# Side-chain replacements in a minibinder against YycE

A histidine supplies the only aromatic ring in this site on YycE, an uncharacterized protein from Bacillus subtilis. It lies at one end of a helical surface bordered by loops and a short stretch of strand.

Target sequence: MGKRFSSFQAAQIRIARPTGQLDEIIRFYEEGLCLKRIGEFSQHNGYDGVMFGLPHADYHLEFTQYEGGSTAPVPHPDSLLVFYVPNAVELAAITSKLKHMGYQEVESENPYWSNGGVTIEDPDGWRIVFMNSKGISGK

Starting minibinder, 73 residues: MNYKDLIEAFLNTEEGKKLLEKFPSKDPEDRAILKDIMIQALRMLVQNGEEPTPKLLERVVKEVIEVFKREFL

In silico complex, binder last:
């Protein structure tokens, strides 16, 4: 009898986004957020790409730039990537670093994220929230 | 409450001066960022219900110096 699946199982999660400015994206995520580059490729079916891992998560971010031209999507102000950062000093440090690098803090569209959180736009306008909380399952 | 004033007052105490002597960078830009992190961290902690006592200020300053050394230096 073969192996049964009683639920959806995934070995890894990737969140992929196009960009028209891969070098600026790398500056934000690798230099700014200190995310580890876990993979990259160039000129693969017309794409250049970079993957960034998260040290304590089974998912990663991928950004791709097409040689024929990439138009970054216009992000909805509620399209968020949220990092829960329970240590206030670490949250203050990373957000102050990003602002010093020239990235803009913006007011969150949903006021929920203003209570203990800081919202910063990446180079393509995608909103990154740093929330001073352990997240949903914090006890 | 003026969190900047609280941080600046603590840094001008003998204890605050001793902690800053251990900070390895003399770059004015590094020192400005360091102070901004202290102010923001204190604001978050107080808004989450902690009292801005000298003990809390000492803790914030010590932790921010250590994080800065790790992340910026």
């Amino acid at each position: 009898m073969g192996k049964r699946f009683s639920s959806f199982q995934a070995a890894q999660i990737r969140i992929a986004r196009p960009t028209g400015q891969l070098d600026e994206i790398i500056r934000f995520y690798e230099e700014g957020l200190c995310l580890k580059r876990i993979g990259e490729f160039s000129q693969h079916n017309g794409y250049d790409g970079v993957m960034f891992g998260l040290p304590h998560a089974d998912y990663h971010l991928e950004f791709t730039q097409y040689e024929g031209g990439s138009t970054a999507p216009v992000p909805h102000p509620d399209s968020l990537l949220v990092f829960y950062v329970p240590n206030a000093v670490e949250l203050a440090a990373i957000t102050s670093k990003l602002k010093h690098m020239g990235y803009q803090e913006v007011e969150s569209e949903n006021p929920y994220w203003s209570n203990g959180g800081v919202t910063i736009e990446d180079p393509d306008g995608w909103r990154i929230v740093f929330m001073n909380s352990k997240g949903i399952s914090g006890k | 409450m003026n969190y900047k004033d609280l941080i600046e007052a603590f840094l001008n105490t003998e204890e605050g001066k001793k902690l800053l002597e251990k900070f390895p960078s003399k770059d004015p830009e590094d020192r400005a960022i360091l102070k901004d992190i202290m102010i923001q961290a204190l604001r978050m902690l107080v808004q989450n219900g902690e009292e801005p006592t000298p003990k809390l200020l000492e803790r914030v300053v010590k932790e921010v110096i250590e994080v800065f050394k790790r992340e910026f230096l």

The structures, and the effects inferred for each sequence change, are computed rather than measured. Each step makes one replacement in the working design, the best binder so far.

Step 1. How does the binder fare with Ile37 to Met, compared with the starting design? Result: It is predicted to fare slightly worse, so Ile37 stays. From binder helix 3, isoleucine rests against the target's Ala92, Ala93 and Ser96, whereas methionine keeps only Ala93. Contacts elsewhere shift both ways, but a compact, branched side chain probably fits this patch of small residues better than a long, flexible one.

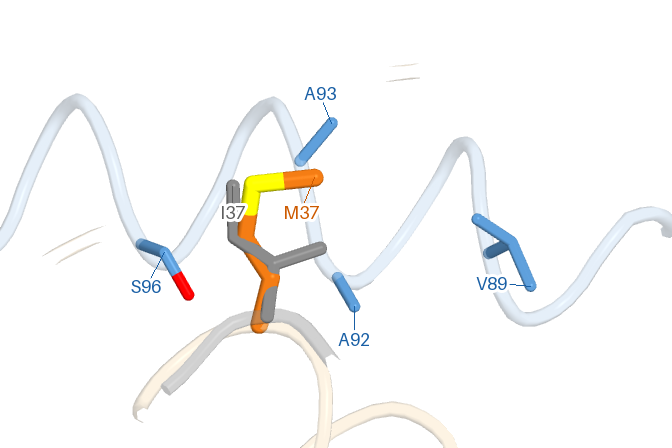
Ile37 to Met, with the old side chain gray, the new one orange, and target residues Val89, Ala92, Ala93 and Ser96 blue. These views use one predicted model apiece and draw its polar contacts as dashes; only those that persist from model to model count as bonds in the text.

Step 2. Does Val67 to Ser leave the binder holding the target more or less firmly? Result: Far less firmly, by prediction, and Val67 is kept. This helix 4 valine lies against the target's Val89, which serine only grazes. The binder also loses contacts with target Ala88, Ser96 and Lys97. A small polar group likely leaves Val89 poorly covered and loosens the surrounding fit.

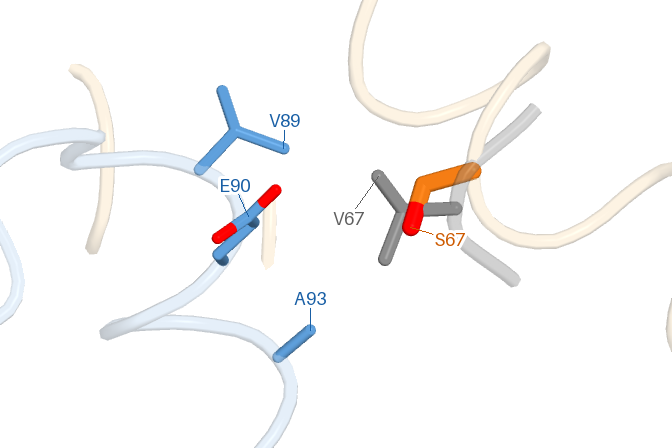
Val67 to Ser beside target Val89, Glu90 and Ala93.

Step 3. Can Gln40 to Ile be regarded as beneficial for engaging the target? Result: Yes, a benefit is predicted, and Ile40 enters the working design. On helix 3, glutamine hardly meets the target's Ala92 and Ser96, while isoleucine settles against both. Binder Arg43 gains a salt bridge to target Glu105, and binder Met44 reaches target Gly116 and Gly117. Closer packing seems to outweigh a lost hydrogen bond between binder Asp36 and target Ser96.

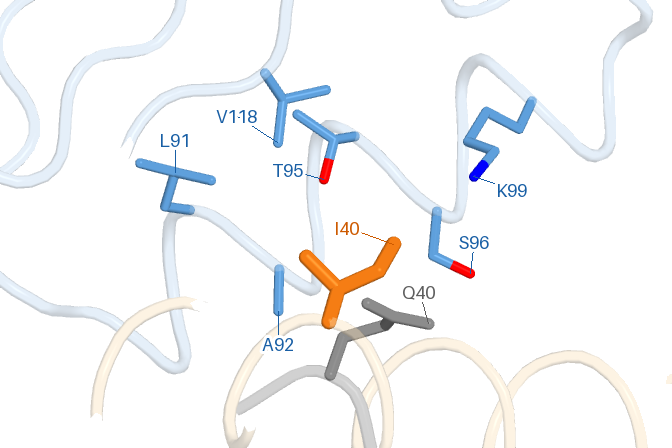
Gln40 to Ile among target Leu91, Ala92, Thr95 and Ser96.

Step 4. In which direction does Met44 to His push binding? Result: Sharply downward in the prediction, so Met44 remains. Methionine extends from helix 3 to the target's Ala88, Leu91, Gly116, Gly117, Val118 and Asn132. Histidine retains only Leu91 and Gly116, and the binder's Arg43 salt bridge and Gln47 hydrogen bond disappear. A rigid, polar ring apparently cannot follow this largely nonpolar surface.

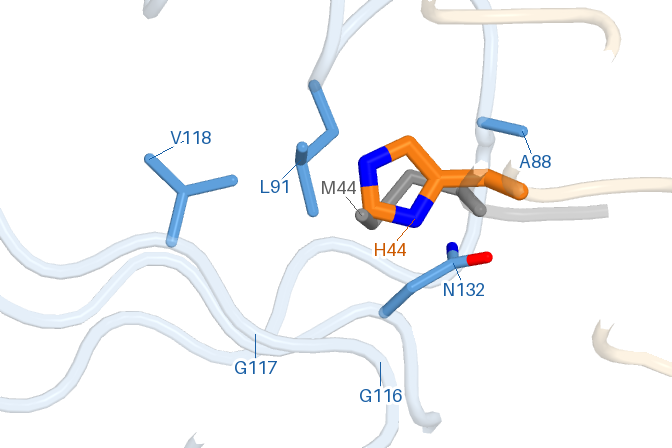
Met44 to His with target Ala88, Leu91, Gly116 and Val118.

Step 5. How does the Phe72 to Lys variant compare with the working design? Result: It is expected to fare about equally, and Phe72 is retained. The helix 4 ring leans on the target's Ala93 and Lys97, while lysine finds no lasting partner. Binder Asp36 regains its hydrogen bond to target Ser96, but binder Arg43 nears the similarly charged target Lys99. The ring's contacts appear dispensable here.

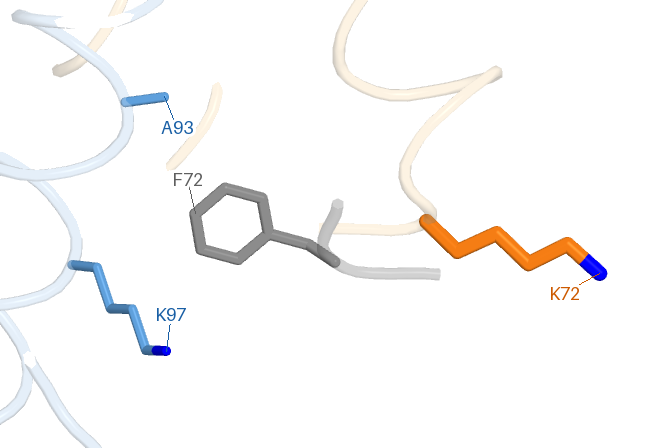
Phe72 to Lys near target Ala93 and Lys97.

Step 6. Is the target bound better or worse after Ile40 to Leu? Result: Modelled binding is worse, so isoleucine stays. Leucine keeps the target's Ala92 but loses Ser96. The binder's Arg43 salt bridge also goes, as do its Met44 contacts with target Gly116 and Gly117. Since leucine and isoleucine are isomers, shape is the likely cause: isoleucine branches at the beta carbon, next to the backbone, and leucine one carbon farther out.

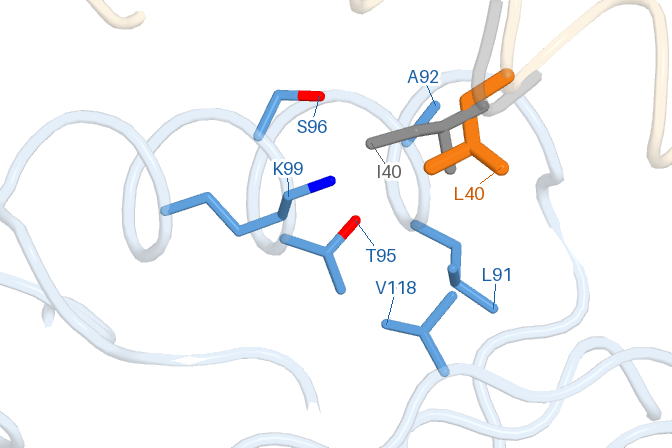
Ile40 to Leu facing target Ala92, Thr95 and Ser96.

Step 7. Does Ile40 to Arg help the binder engage the target? Result: No, it is predicted to be inconsequential and is not adopted. Arginine preserves packing against the target's Ala92 and Ser96, hydrogen-bonds to Thr95 and pairs with Glu105, though it approaches the positive Lys99. Binder Asp36 gains polar contacts too. However, binder Arg43 loses its salt bridge and Met44 leaves the target glycines, so gains and losses plausibly cancel.

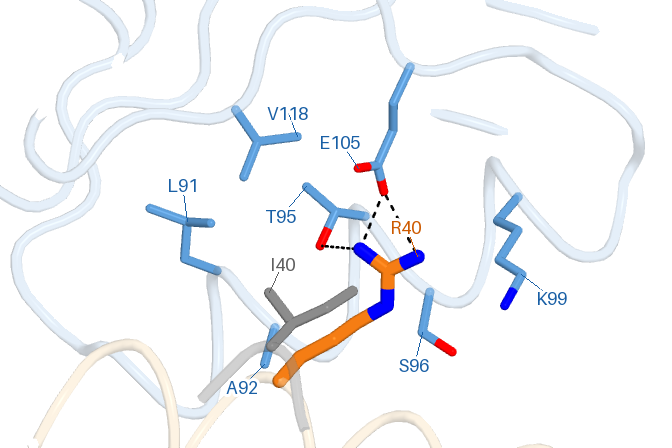
Ile40 to Arg with target Thr95, Lys99 and Glu105.

Step 8. Which way does Ala32 to Leu move binding? Result: Computed binding stays about level, and Ala32 is kept. This helix 3 alanine only brushes the target's His100, and leucine makes no persistent contact. Binder Gln47 adds a hydrogen bond to the backbone of target Ser114, without evident benefit. Position 32 seems too peripheral for extra nonpolar bulk to matter.

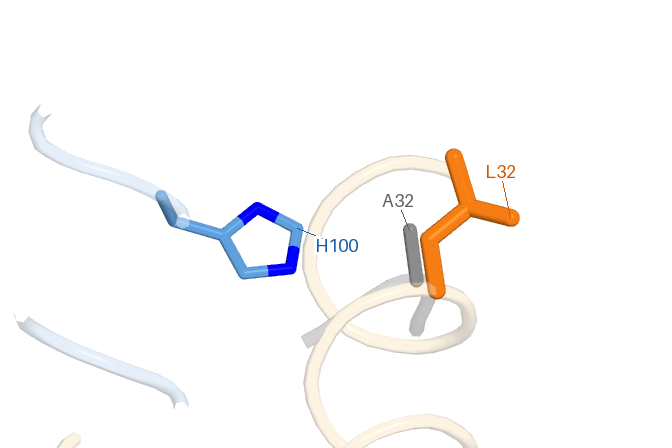
Ala32 to Leu near target His100.

Step 9. How does the binder fare with Arg43 to Tyr? Result: It fares far worse in the prediction, so Arg43 remains. The salt bridge from helix 3 to the target's Glu105 gives way to a glancing contact with Ser114. Binder Ile40 loses target Ser96, and binder Met44 loses target Gly117 and Val118. The cost probably combines a missing positive charge with a bulky ring that unsettles its neighbours.

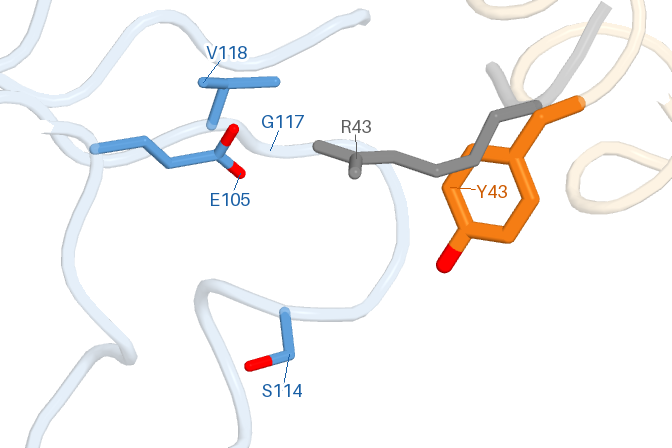
Arg43 to Tyr beside target Glu105, Ser114, Gly117 and Val118.

Step 10. With Gln47 to Tyr, does the binder hold the target more or less tightly than the working design does? Result: Less tightly, as computed, and Gln47 stays. Both side chains reach from helix 3 to the target's loop at Asn115 and Gly116, but only glutamine hydrogen-bonds to the Gly116 backbone. Binder Asn48 also loses its bond to the backbone of target Asn132. This suggests that covering the loop is less useful without a well-placed amide.

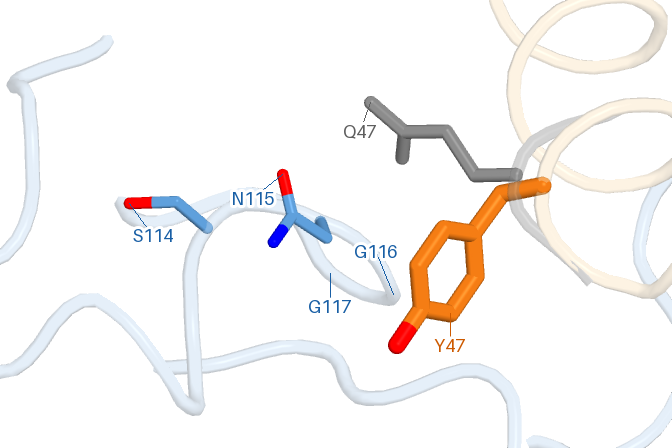
Gln47 to Tyr alongside target Asn115 and Gly116.

Step 11. Can Ile40 to Thr be counted as beneficial? Result: Yes, predicted binding improves, and Thr40 is carried forward. Threonine holds the target's Ala92 and gives up Ser96, which binder Ile37 now contacts. Binder Asp36 gains a hydrogen bond to target Ser96 and a salt bridge to Lys99, though binder Met44 loses target Val118. Threonine keeps the beta branch in a smaller, more polar side chain, which may let its neighbours settle closer.

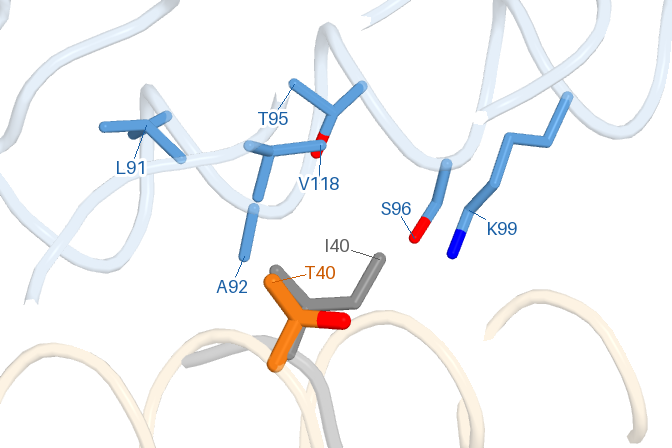
Ile40 to Thr among target Ala92, Ser96 and Lys99.

Step 12. In which direction does Ile33 to Leu shift binding? Result: Slightly upward, by prediction, and Leu33 joins the working design. On helix 3, isoleucine meets only the target's His100, while leucine spans His100 and Ser96. Binder Asp36 trades its links to target Ser96 and Lys99 for a hydrogen bond to His100, and binder Ile37 leaves Ser96. These exchanges may explain why the gain is small.

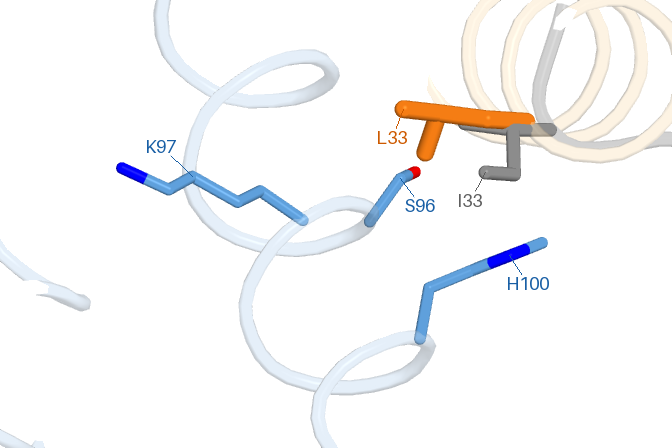
Ile33 to Leu with target Ser96, Lys97 and His100.

Step 13. How does the Met44 to Phe variant fare against the target? Result: It is modelled to fare worse, so methionine is kept. In the working design, methionine again spans the target's Ala88, Leu91, Gly116 through Val118, and Asn132. Like histidine, phenylalanine holds only Leu91 and Gly116, and binder Arg43 and Gln47 lose their polar links. Hydrophobicity alone seems insufficient, and methionine's slim, flexible shape probably matters.

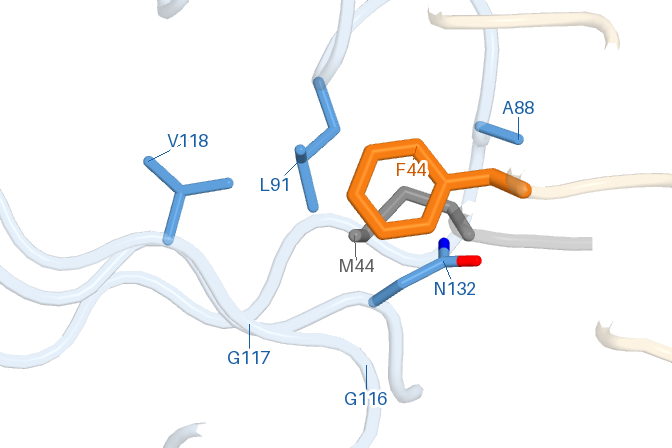
Met44 to Phe among target Leu91, Gly116, Val118 and Asn132.

Step 14. Does Ala41 to Phe strengthen or weaken binding? Result: It weakens predicted binding, and Ala41 remains. Alanine on helix 3 touches the target's Val89, and phenylalanine adds Ala88 and Ala92. Yet binder Met44 comes away from both target glycines, and the hydrogen bonds around target His100 rearrange. The ring may act as a wedge, gaining contacts at a neighbour's expense.

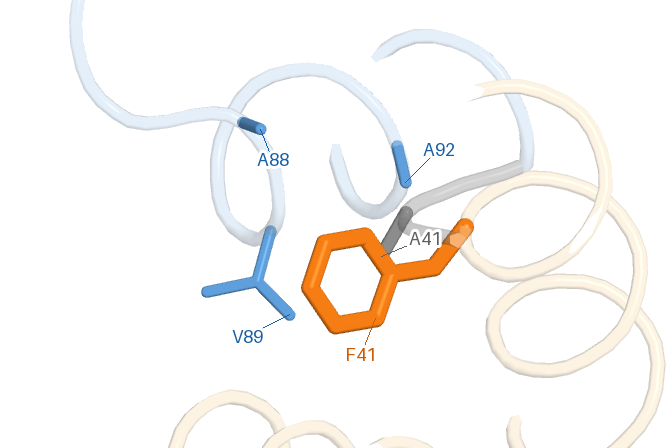
Ala41 to Phe facing target Ala88, Val89 and Ala92.

Step 15. Is Arg43 to Gln beneficial for engaging the target? Result: No, it is expected to be detrimental, so arginine stays. Glutamine loses the salt bridge to the target's Glu105 and finds no stable substitute. Binder Met44 slips from the target glycines, and binder Gln47 loses its hydrogen bond to Gly116. With tyrosine also unfavorable, arginine's charge and reach look like the useful features.

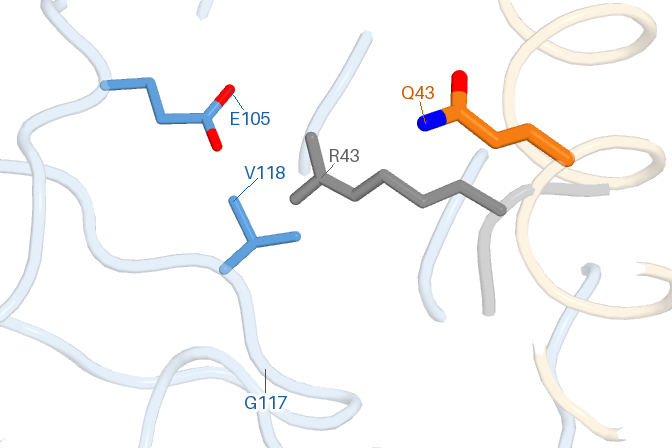
Arg43 to Gln near target Glu105, Gly117 and Val118.

Step 16. Which way does Asp36 to Ser push binding? Result: Downward, as modelled, and Asp36 is retained. This helix 3 aspartate hydrogen-bonds to the target's His100, whereas serine bonds to Ser96. Binder Phe72 also loses target Ala93. A carboxylate probably suits the neighbourhood of the target's Lys99 and His100 better than a short, neutral hydroxyl does.

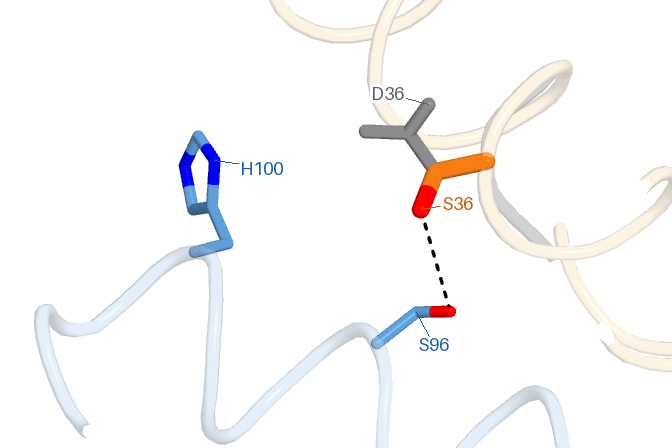
Asp36 to Ser beside target Ser96 and His100.

The best design of the series differs from the start by Ile33 to Leu and Gln40 to Thr. It ranks far above the start in predicted binding, and its interface is modelled with confidence.

Final sequence: MNYKDLIEAFLNTEEGKKLLEKFPSKDPEDRALLKDIMITALRMLVQNGEEPTPKLLERVVKEVIEVFKREFL

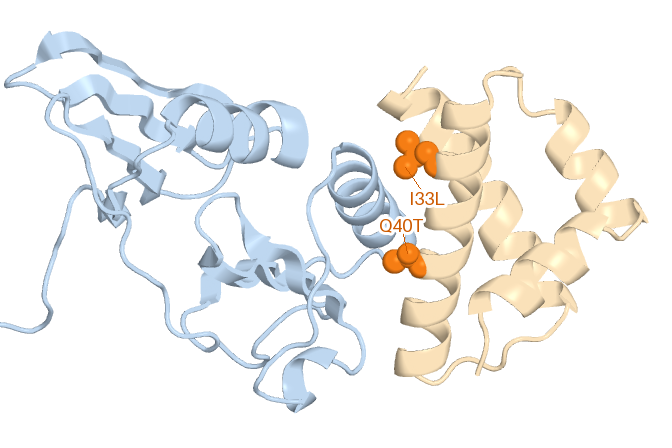
The final complex, with the target pale blue, the binder pale orange, and the changed side chains Leu33 and Thr40 as orange spheres.

The predictions favor a binder that lays helix 3 closely along the target, supported by a nonpolar Val67 from helix 4 against target Val89. Facing the target's small helical residues, they favor compact side chains: Ile37, Ala41 and a beta-branched residue at 40, with threonine the best of those tried. Flexible Met44 bridges the target's helix and strand, flanked by positive Arg43 for target Glu105 and the Gln47 amide for the target's Gly116 backbone. Near target His100, the predictions prefer binder Asp36 and, slightly, Leu33.

Binder positions 32 and 72 tolerate the replacements tried. The predictions argue against rings at 41, 43, 44 and 47, against removing the charge at 36 or 43, and against a small polar residue at 67.